User: The target is ThiS, a sulfur carrier protein from Candidatus Pelagibacteraceae, with this sequence: MEIQLNGNAYPLDKECNIDDFLSKLSIDKTKVAVELNKSVVPKDKYSVTKLAHKDVVEIVTFIGGG

The starting binder is an antibody Fv, numbered sequentially along each chain: VH: QVQLQESGPGLVKPSETLSLTCTVSGGSISGGYYYWGWIRQPPGKGLEWIGSIFYSGSTNYNPSLKSRVTISVDTSKNQFSLKMNSMTAADTAVYYCAREKSRIILADPNFATSYVGYWGQGTLVTVSS VL: QSALTQPPSVSGAPGQRVAISCTGSSANLAANGGIHWYQQLPRTAPKLLIYGASNRASGVPDRFSGSQSGTSASLVITGLQPEDEADYFCQSQINSDRVLVFGTGTKVTVL

The predicted pose of the binder on its target:
Amino acid sequence: MEIQLNGNAYPLDKECNIDDFLSKLSIDKTKVAVELNKSVVPKDKYSVTKLAHKDVVEIVTFIGGG
Amino acid sequence: QVQLQESGPGLVKPSETLSLTCTVSGGSISGGYYYWGWIRQPPGKGLEWIGSIFYSGSTNYNPSLKSRVTISVDTSKNQFSLKMNSMTAADTAVYYCAREKSRIILADPNFATSYVGYWGQGTLVTVSS
Amino acid sequence: QSALTQPPSVSGAPGQRVAISCTGSSANLAANGGIHWYQQLPRTAPKLLIYGASNRASGVPDRFSGSQSGTSASLVITGLQPEDEADYFCQSQINSDRVLVFGTGTKVTVL
Repeated sequence: MEIQLNGNAYPLDKECNIDDFLSKLSIDKTKVAVELNKSVVPKDKYSVTKLAHKDVVEIVTFIGGG
Repeated sequence: QVQLQESGPGLVKPSETLSLTCTVSGGSISGGYYYWGWIRQPPGKGLEWIGSIFYSGSTNYNPSLKSRVTISVDTSKNQFSLKMNSMTAADTAVYYCAREKSRIILADPNFATSYVGYWGQGTLVTVSS
Repeated sequence: QSALTQPPSVSGAPGQRVAISCTGSSANLAANGGIHWYQQLPRTAPKLLIYGASNRASGVPDRFSGSQSGTSASLVITGLQPEDEADYFCQSQINSDRVLVFGTGTKVTVL
């Protein structure tokens, strides 16, 4: 199956939740926010939110300066 | 649907402080993970990023301007503001407010990038006696 | 002071292809995948054209495309039209300190 990740096509071999997805990408989930189909997913919902074919995913940062 | 509108004086005397406000409509300053920025363009010249603010109050500034720039946010009015001290003729420019989006670079997640998704229409500020 | 270098101008006849380069001096200034492009029509605010090196913003025609390899990016306009006459700016972020940097700008003239 395939999603759009940060504007680019990204193949997924199998169904996964957001926690597993970020871990696979070696992304520290405490430093990002995940937007799924233009809505922010609360961090406490990462483990129960599964990615589906044609989902639009953006991994955004909000690290302030200094 | 988000719209940004600059307001403030179009004329500033040398050595005085510029004060501009950006009013955000069609969305909330605290409703997402966006930075709210200021960018200027002297007539006939290129674009210079001034700085930006996150709704929490955290700021980043262009190092060349940092000593005289303050950006602030008032989430209750859905506005953010620019103050720039010690204005000179070289500061004559069109000033834009902007909404910026920051995201990781997937090829190296320790790196991030930011782009400007929405611009205000711009306001000309002239520094003249 | 870090710079993103663009040619000052390029030109082409209607229907032709033009390309605009954007070159950063280091990966800290111009990380691969981190270059964005803006179109500024005369006497208007800039607008986002391409983000993340190659992604077209909403409403941008297919004749605009972007690419990046290392610290060098390119914006290509095919099928050049009179309304494409504008200034084009690339832009990146300095990764060590969230600081946005615009390129020097390129004027596209349609002959």

Where does it sit?

Advisor: The site covers the target's strand residues E58 to V60 and the tail from T61 to G64, along with L5 to G7, I27, A33, E35 and V40. Heavy-chain loops make most of the contacts. All structures and binding verdicts here are predictions, untested by experiment.

User: What happens with heavy-chain Y33→D and R103→L?

Advisor: Y33, in CDR-H1, rests against target A33, V40, V60 and F62. R103, in CDR-H3, lies against target N6, hydrogen-bonds to its backbone and forms a salt bridge with target E58. This step is predicted to weaken binding, and no reliable pose emerges. Putting a small, charged aspartate on a hydrophobic patch may contribute.

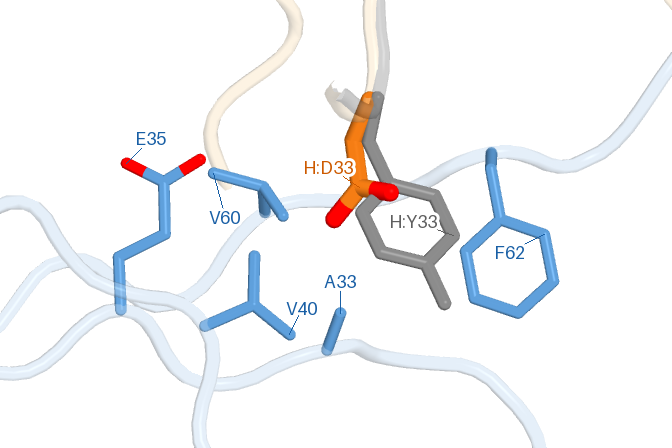
Heavy-chain Y33→D, overlaid on the earlier pose, with the old side chain gray, the new one orange and target A33, V40, V60 and F62 blue. The close-ups each come from a single predicted structure, whose polar contacts are dashed; the description keeps to bonds found in a majority of the models.

User: And heavy-chain Y33→K with R103→N?

Advisor: These replace the same ring and salt-bridging arginine. The calculation disfavors the pair and cannot place the antibody with confidence. Lysine probably covers the patch poorly, though the loss of arginine could also matter.

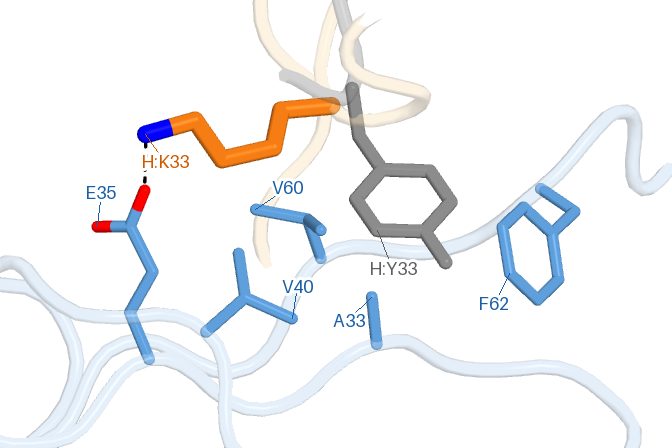
Heavy-chain Y33→K near target A33, V40, V60 and F62.

User: What about heavy-chain S102→A and R103→S?

Advisor: S102 makes a backbone-to-backbone hydrogen bond with target T61, next to R103's contacts with target N6 and E58. The variant is expected to be a weaker binder, with an uncertain pose. Alanine could keep a backbone bond, so the short serine at 103 is a plausible but unproven cause.

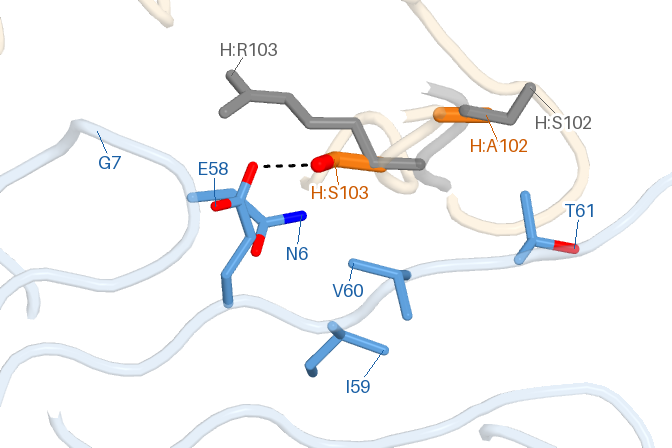
Heavy-chain S102→A and R103→S with target N6, E58, V60 and T61.

User: How do heavy-chain Y35→V and R103→K fare?

Advisor: Y35, in CDR-H1, touches target F62 and hydrogen-bonds to the backbone of I63 and G64, while R103 bridges to target E58. The pair is predicted to be tolerated, without gain, so the starting design remains the running best. Valine has no lasting target contact, and lysine keeps the E58 salt bridge but not the N6 contacts. The tyrosine's bonds therefore seem dispensable.

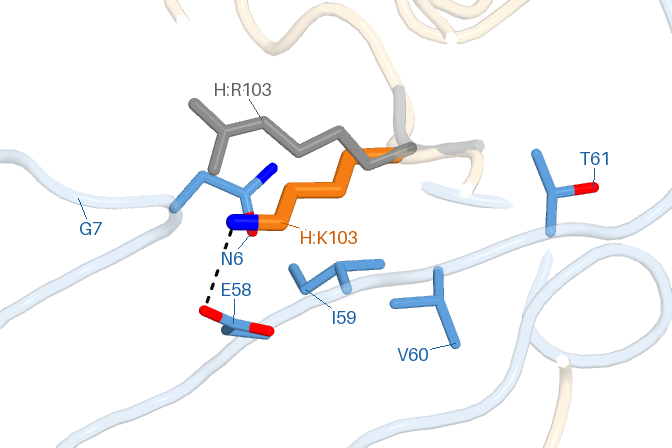
Heavy-chain R103→K beside target N6, E58 and V60.

User: Suppose heavy-chain S102→W accompanies R103→S.

Advisor: The serine being replaced pairs with target T61, and the arginine reaches target N6 and E58. The combination is predicted to be damaging and yields no dependable pose. Tryptophan may crowd the backbone pairing, but serine at 103 also appears in the setback with alanine.

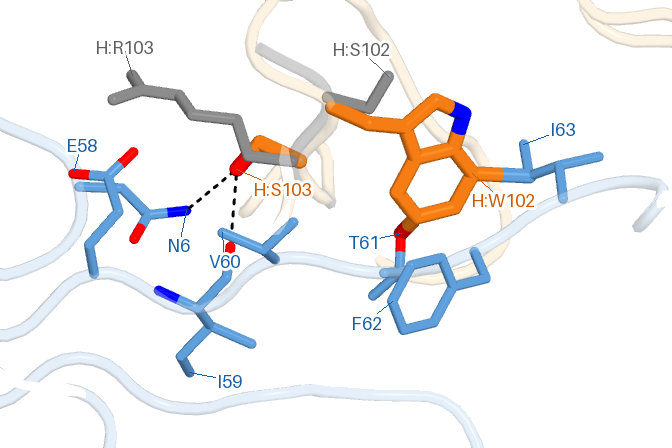
Heavy-chain S102→W and R103→S near target N6, E58, T61 and F62.

User: What of heavy-chain Y33→G with I104→T?

Advisor: Y33 covers the hydrophobic patch. I104, in CDR-H3, nestles against target I27, I59 and T61, and its backbone hydrogen-bonds to target N6 and I59. A weaker binder is expected, and its placement is unresolved. Both substitutions remove nonpolar surface, so either could be responsible.

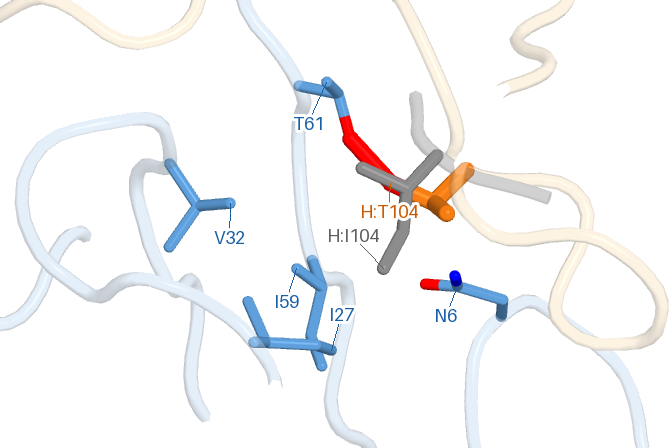
Heavy-chain I104→T among target N6, I27, I59 and T61.

User: And heavy-chain Y33→N plus S102→V?

Advisor: These alter the ring against target F62 and the residue paired with target T61. The step is disfavored by the calculation, with no trustworthy pose. Every replacement of Y33 has fared poorly, which suggests the ring matters, although each comes with a second substitution.

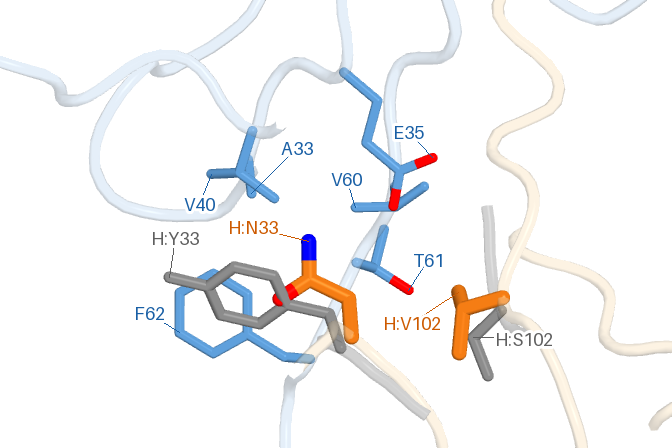
Heavy-chain Y33→N and S102→V, overlaid on the earlier pose, with target A33, V40, T61 and F62.

User: What does heavy-chain I104→V do alone?

Advisor: Isoleucine here touches target I27, I59 and T61. Shortening it is predicted to leave binding about the same, and the change is not carried forward. Valine loses target I27 but keeps the other packing and the backbone bonds, probably because it is still branched and hydrophobic.

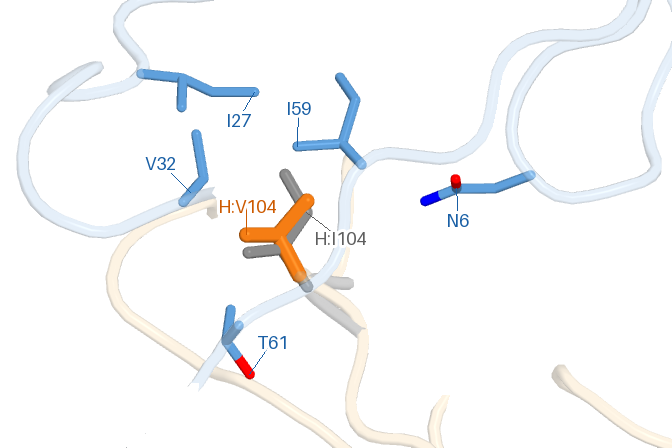
Heavy-chain I104→V with target N6, I27, I59 and T61.

User: How about heavy-chain Y35→E and L106→I?

Advisor: Y35 meets the target's tail from F62 to G64, and L106, in CDR-H3, lies against target L5 and N6. This variant is expected to be a much stronger binder and becomes the running best. Heavy-chain E35 packs against target F62 and I63 and hydrogen-bonds to the I63 backbone, while I106 keeps leucine's partners. Heavy-chain S58 and N60 now reach target I63 too. A better-seated tail may explain the gain, though neither substitution is tested alone.

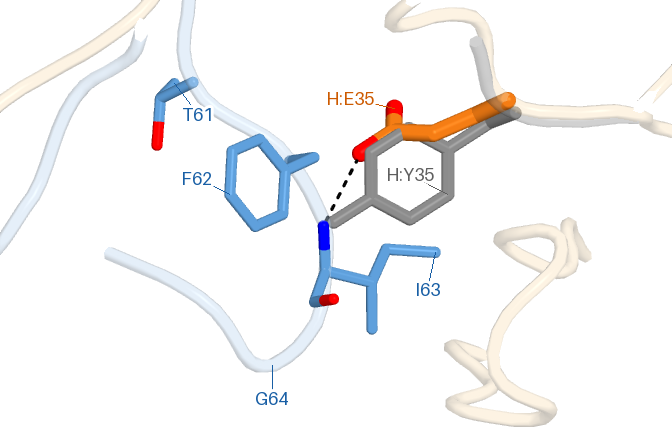
Heavy-chain Y35→E beside target F62, I63 and G64.

User: From there, what about heavy-chain I53→M and S58→H?

Advisor: Both sit in CDR-H2, where I53 only grazes target I63 and S58 rests against it. The pair is predicted to weaken binding. Histidine still touches target I63 and methionine makes no stable contact, but heavy-chain E35 loses its hold on the tail. Added bulk may be displacing that segment.

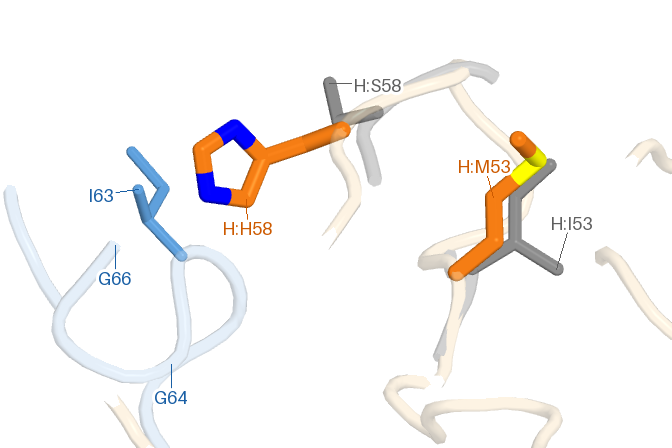
Heavy-chain I53→M and S58→H near target I63, G64 and G66.

User: And heavy-chain E35→V with F54→Y?

Advisor: Heavy-chain E35 holds target F62 and I63, and F54, in CDR-H2, lies against target F62. The calculation strongly disfavors this step. Tyrosine retains the F62 contact, but valine again fails to engage the target. Heavy-chain S58 and N60 lose target I63, and S102 no longer packs against target T61. Valine may simply forfeit what glutamate offers the tail, though tyrosine could contribute.

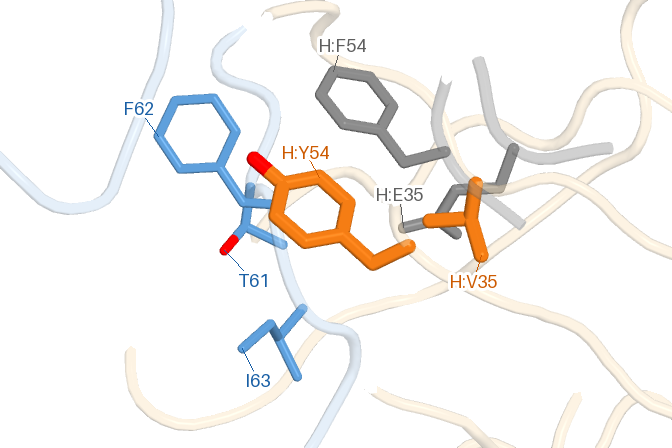
Heavy-chain E35→V and F54→Y with target T61, F62 and I63.

User: What follows from heavy-chain S102→E and R103→I?

Advisor: S102 packs and pairs with target T61, while R103 still engages target N6 and E58. A much weaker binder is expected, with no convincing pose. Adding a negative charge and removing a positive one near the acidic target E35 and E58 could be the cause.

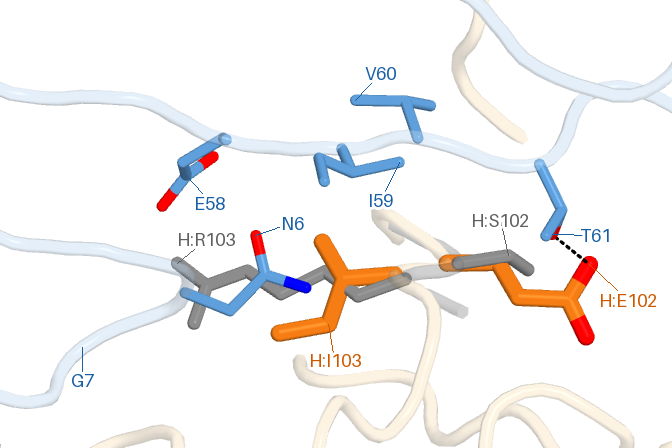
Heavy-chain S102→E and R103→I near target N6, E58, V60 and T61.

User: What about heavy-chain R103→L with light-chain Y51→N?

Advisor: R103 has its bonds to target N6 and E58, whereas Y51 is a framework residue without steady target contact. The pair is predicted to be advantageous and joins the running best. Leucine lies against target N6, E58 and V60, light-chain N51 stays off the target, and heavy-chain I104 loses target T61. Nonpolar packing can apparently replace this salt bridge, which points toward Y33→D in leucine's earlier setback. The light-chain substitution may still help indirectly.

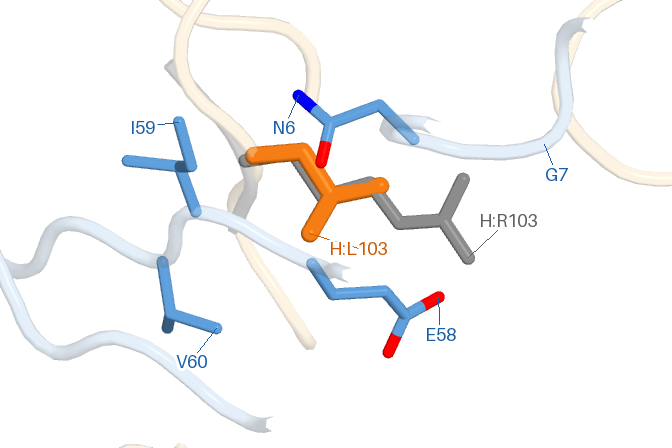
Heavy-chain R103→L with target N6, E58 and V60.

User: And heavy-chain K101→R?

Advisor: K101, in CDR-H3, forms salt bridges with target E35 and E58. This substitution is predicted to strengthen binding and is kept. Arginine preserves those bridges and also rests on target V60, which heavy-chain Y33 regains and L103 gives up. Its broad, flat charged group probably suits a spot where acids border a nonpolar residue.

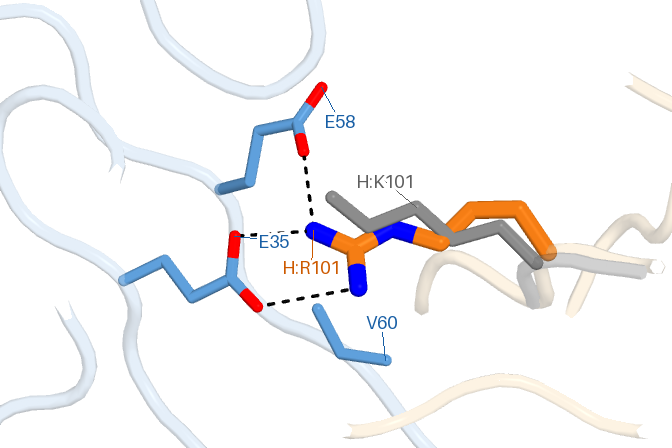
Heavy-chain K101→R beside target E35, E58 and V60.

User: How do heavy-chain R101→Y and S102→N compare?

Advisor: R101 bridges the target's acids, and S102 sits against target T61. The step is predicted to be severely damaging. Tyrosine keeps target V60 but offers only neutral hydrogen bonds to target E35 and E58. Asparagine keeps the T61 backbone bond without the packing. Heavy-chain E35 also loses target F62, and S58 loses target I63. The missing charge is a likely cause, though it is not isolated.

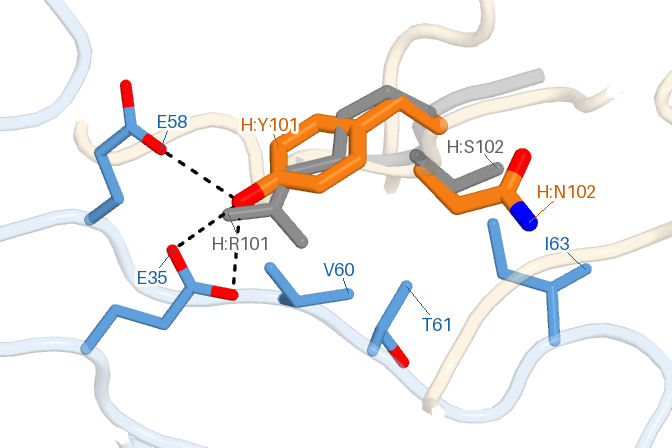
Heavy-chain R101→Y and S102→N with target E35, E58, V60 and T61.

User: What about heavy-chain S52→T and I104→R?

Advisor: S52, in CDR-H2, just brushes target I63, while I104 lies against target I27 and I59. The calculation disfavors this pair heavily and settles on no reliable pose. A long, charged arginine probably fits badly where isoleucine and valine are accommodated, though threonine's share is unknown.

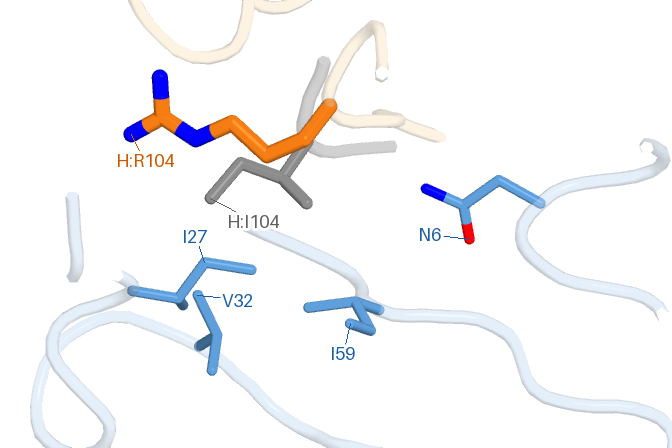
Heavy-chain I104→R, overlaid on the earlier pose, among target N6, I27, V32 and I59.

User: And heavy-chain P109→L?

Advisor: P109, in CDR-H3, touches target I27. The variant is expected to be a weaker binder. Leucine still meets target I27. Heavy-chain L103 gains target V60 and I104 gains target T61, while S102 loses its T61 packing. These contacts do not readily explain the drop, so proline may help by stiffening the loop.

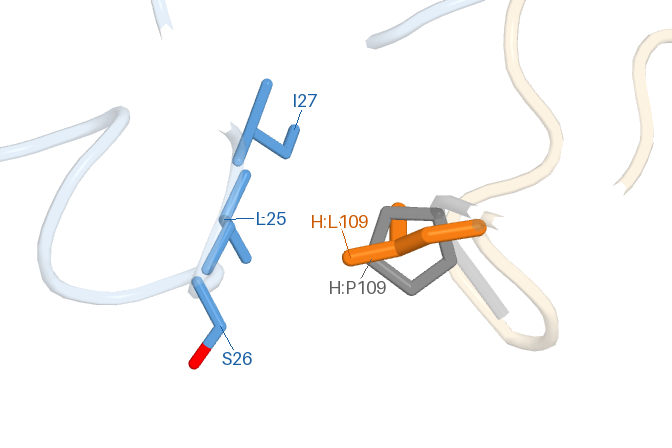
Heavy-chain P109→L near target L25, S26 and I27.

User: Which design comes out best, and what does this target want?

Advisor: The best carries heavy-chain Y35→E, K101→R, R103→L and L106→I, plus light-chain Y51→N. It has a confidently modelled interface and is expected to be a much stronger binder than the start. Its sequence is: VH: QVQLQESGPGLVKPSETLSLTCTVSGGSISGGYYEWGWIRQPPGKGLEWIGSIFYSGSTNYNPSLKSRVTISVDTSKNQFSLKMNSMTAADTAVYYCARERSLIIIADPNFATSYVGYWGQGTLVTVSS VL: QSALTQPPSVSGAPGQRVAISCTGSSANLAANGGIHWYQQLPRTAPKLLINGASNRASGVPDRFSGSQSGTSASLVITGLQPEDEADYFCQSQINSDRVLVFGTGTKVTVL

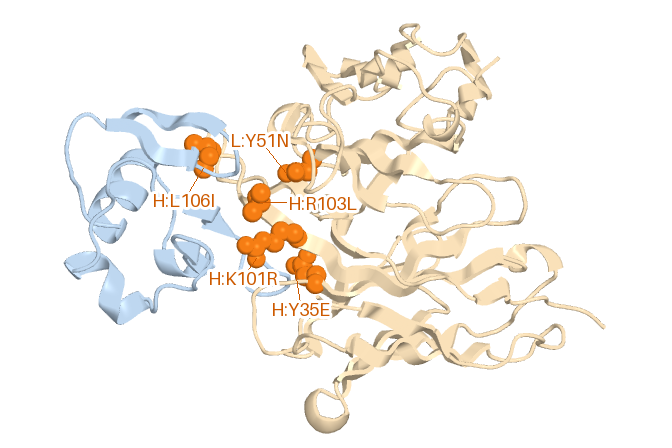
The final complex, with the target pale blue, the binder pale orange and side chains that differ from the start as orange spheres.

The predictions favor a CDR-H3 that pairs its backbone with target I59 and T61 and presents a positive charge, preferably heavy-chain R101, to target E35 and E58. Along that loop, they favor a small serine at 102, leucine at 103, isoleucine or valine at 104, an aliphatic residue at 106 against target L5, and proline at 109.

Target F62 and its hydrophobic neighbors appear to want aromatic cover from heavy-chain Y33 and F54. The tail seems best held by heavy-chain E35, with compact S58 and N60 against target I63. Light-chain N55 and R98 add contacts to target G7 and to T61 and F62, respectively.

The predictions argue against replacing heavy-chain P109 with leucine. Less certainly, because these substitutions come in pairs, they discourage losing the ring at heavy-chain 33, neutralizing 101, enlarging 58 or 102, and placing polar or charged side chains at 104.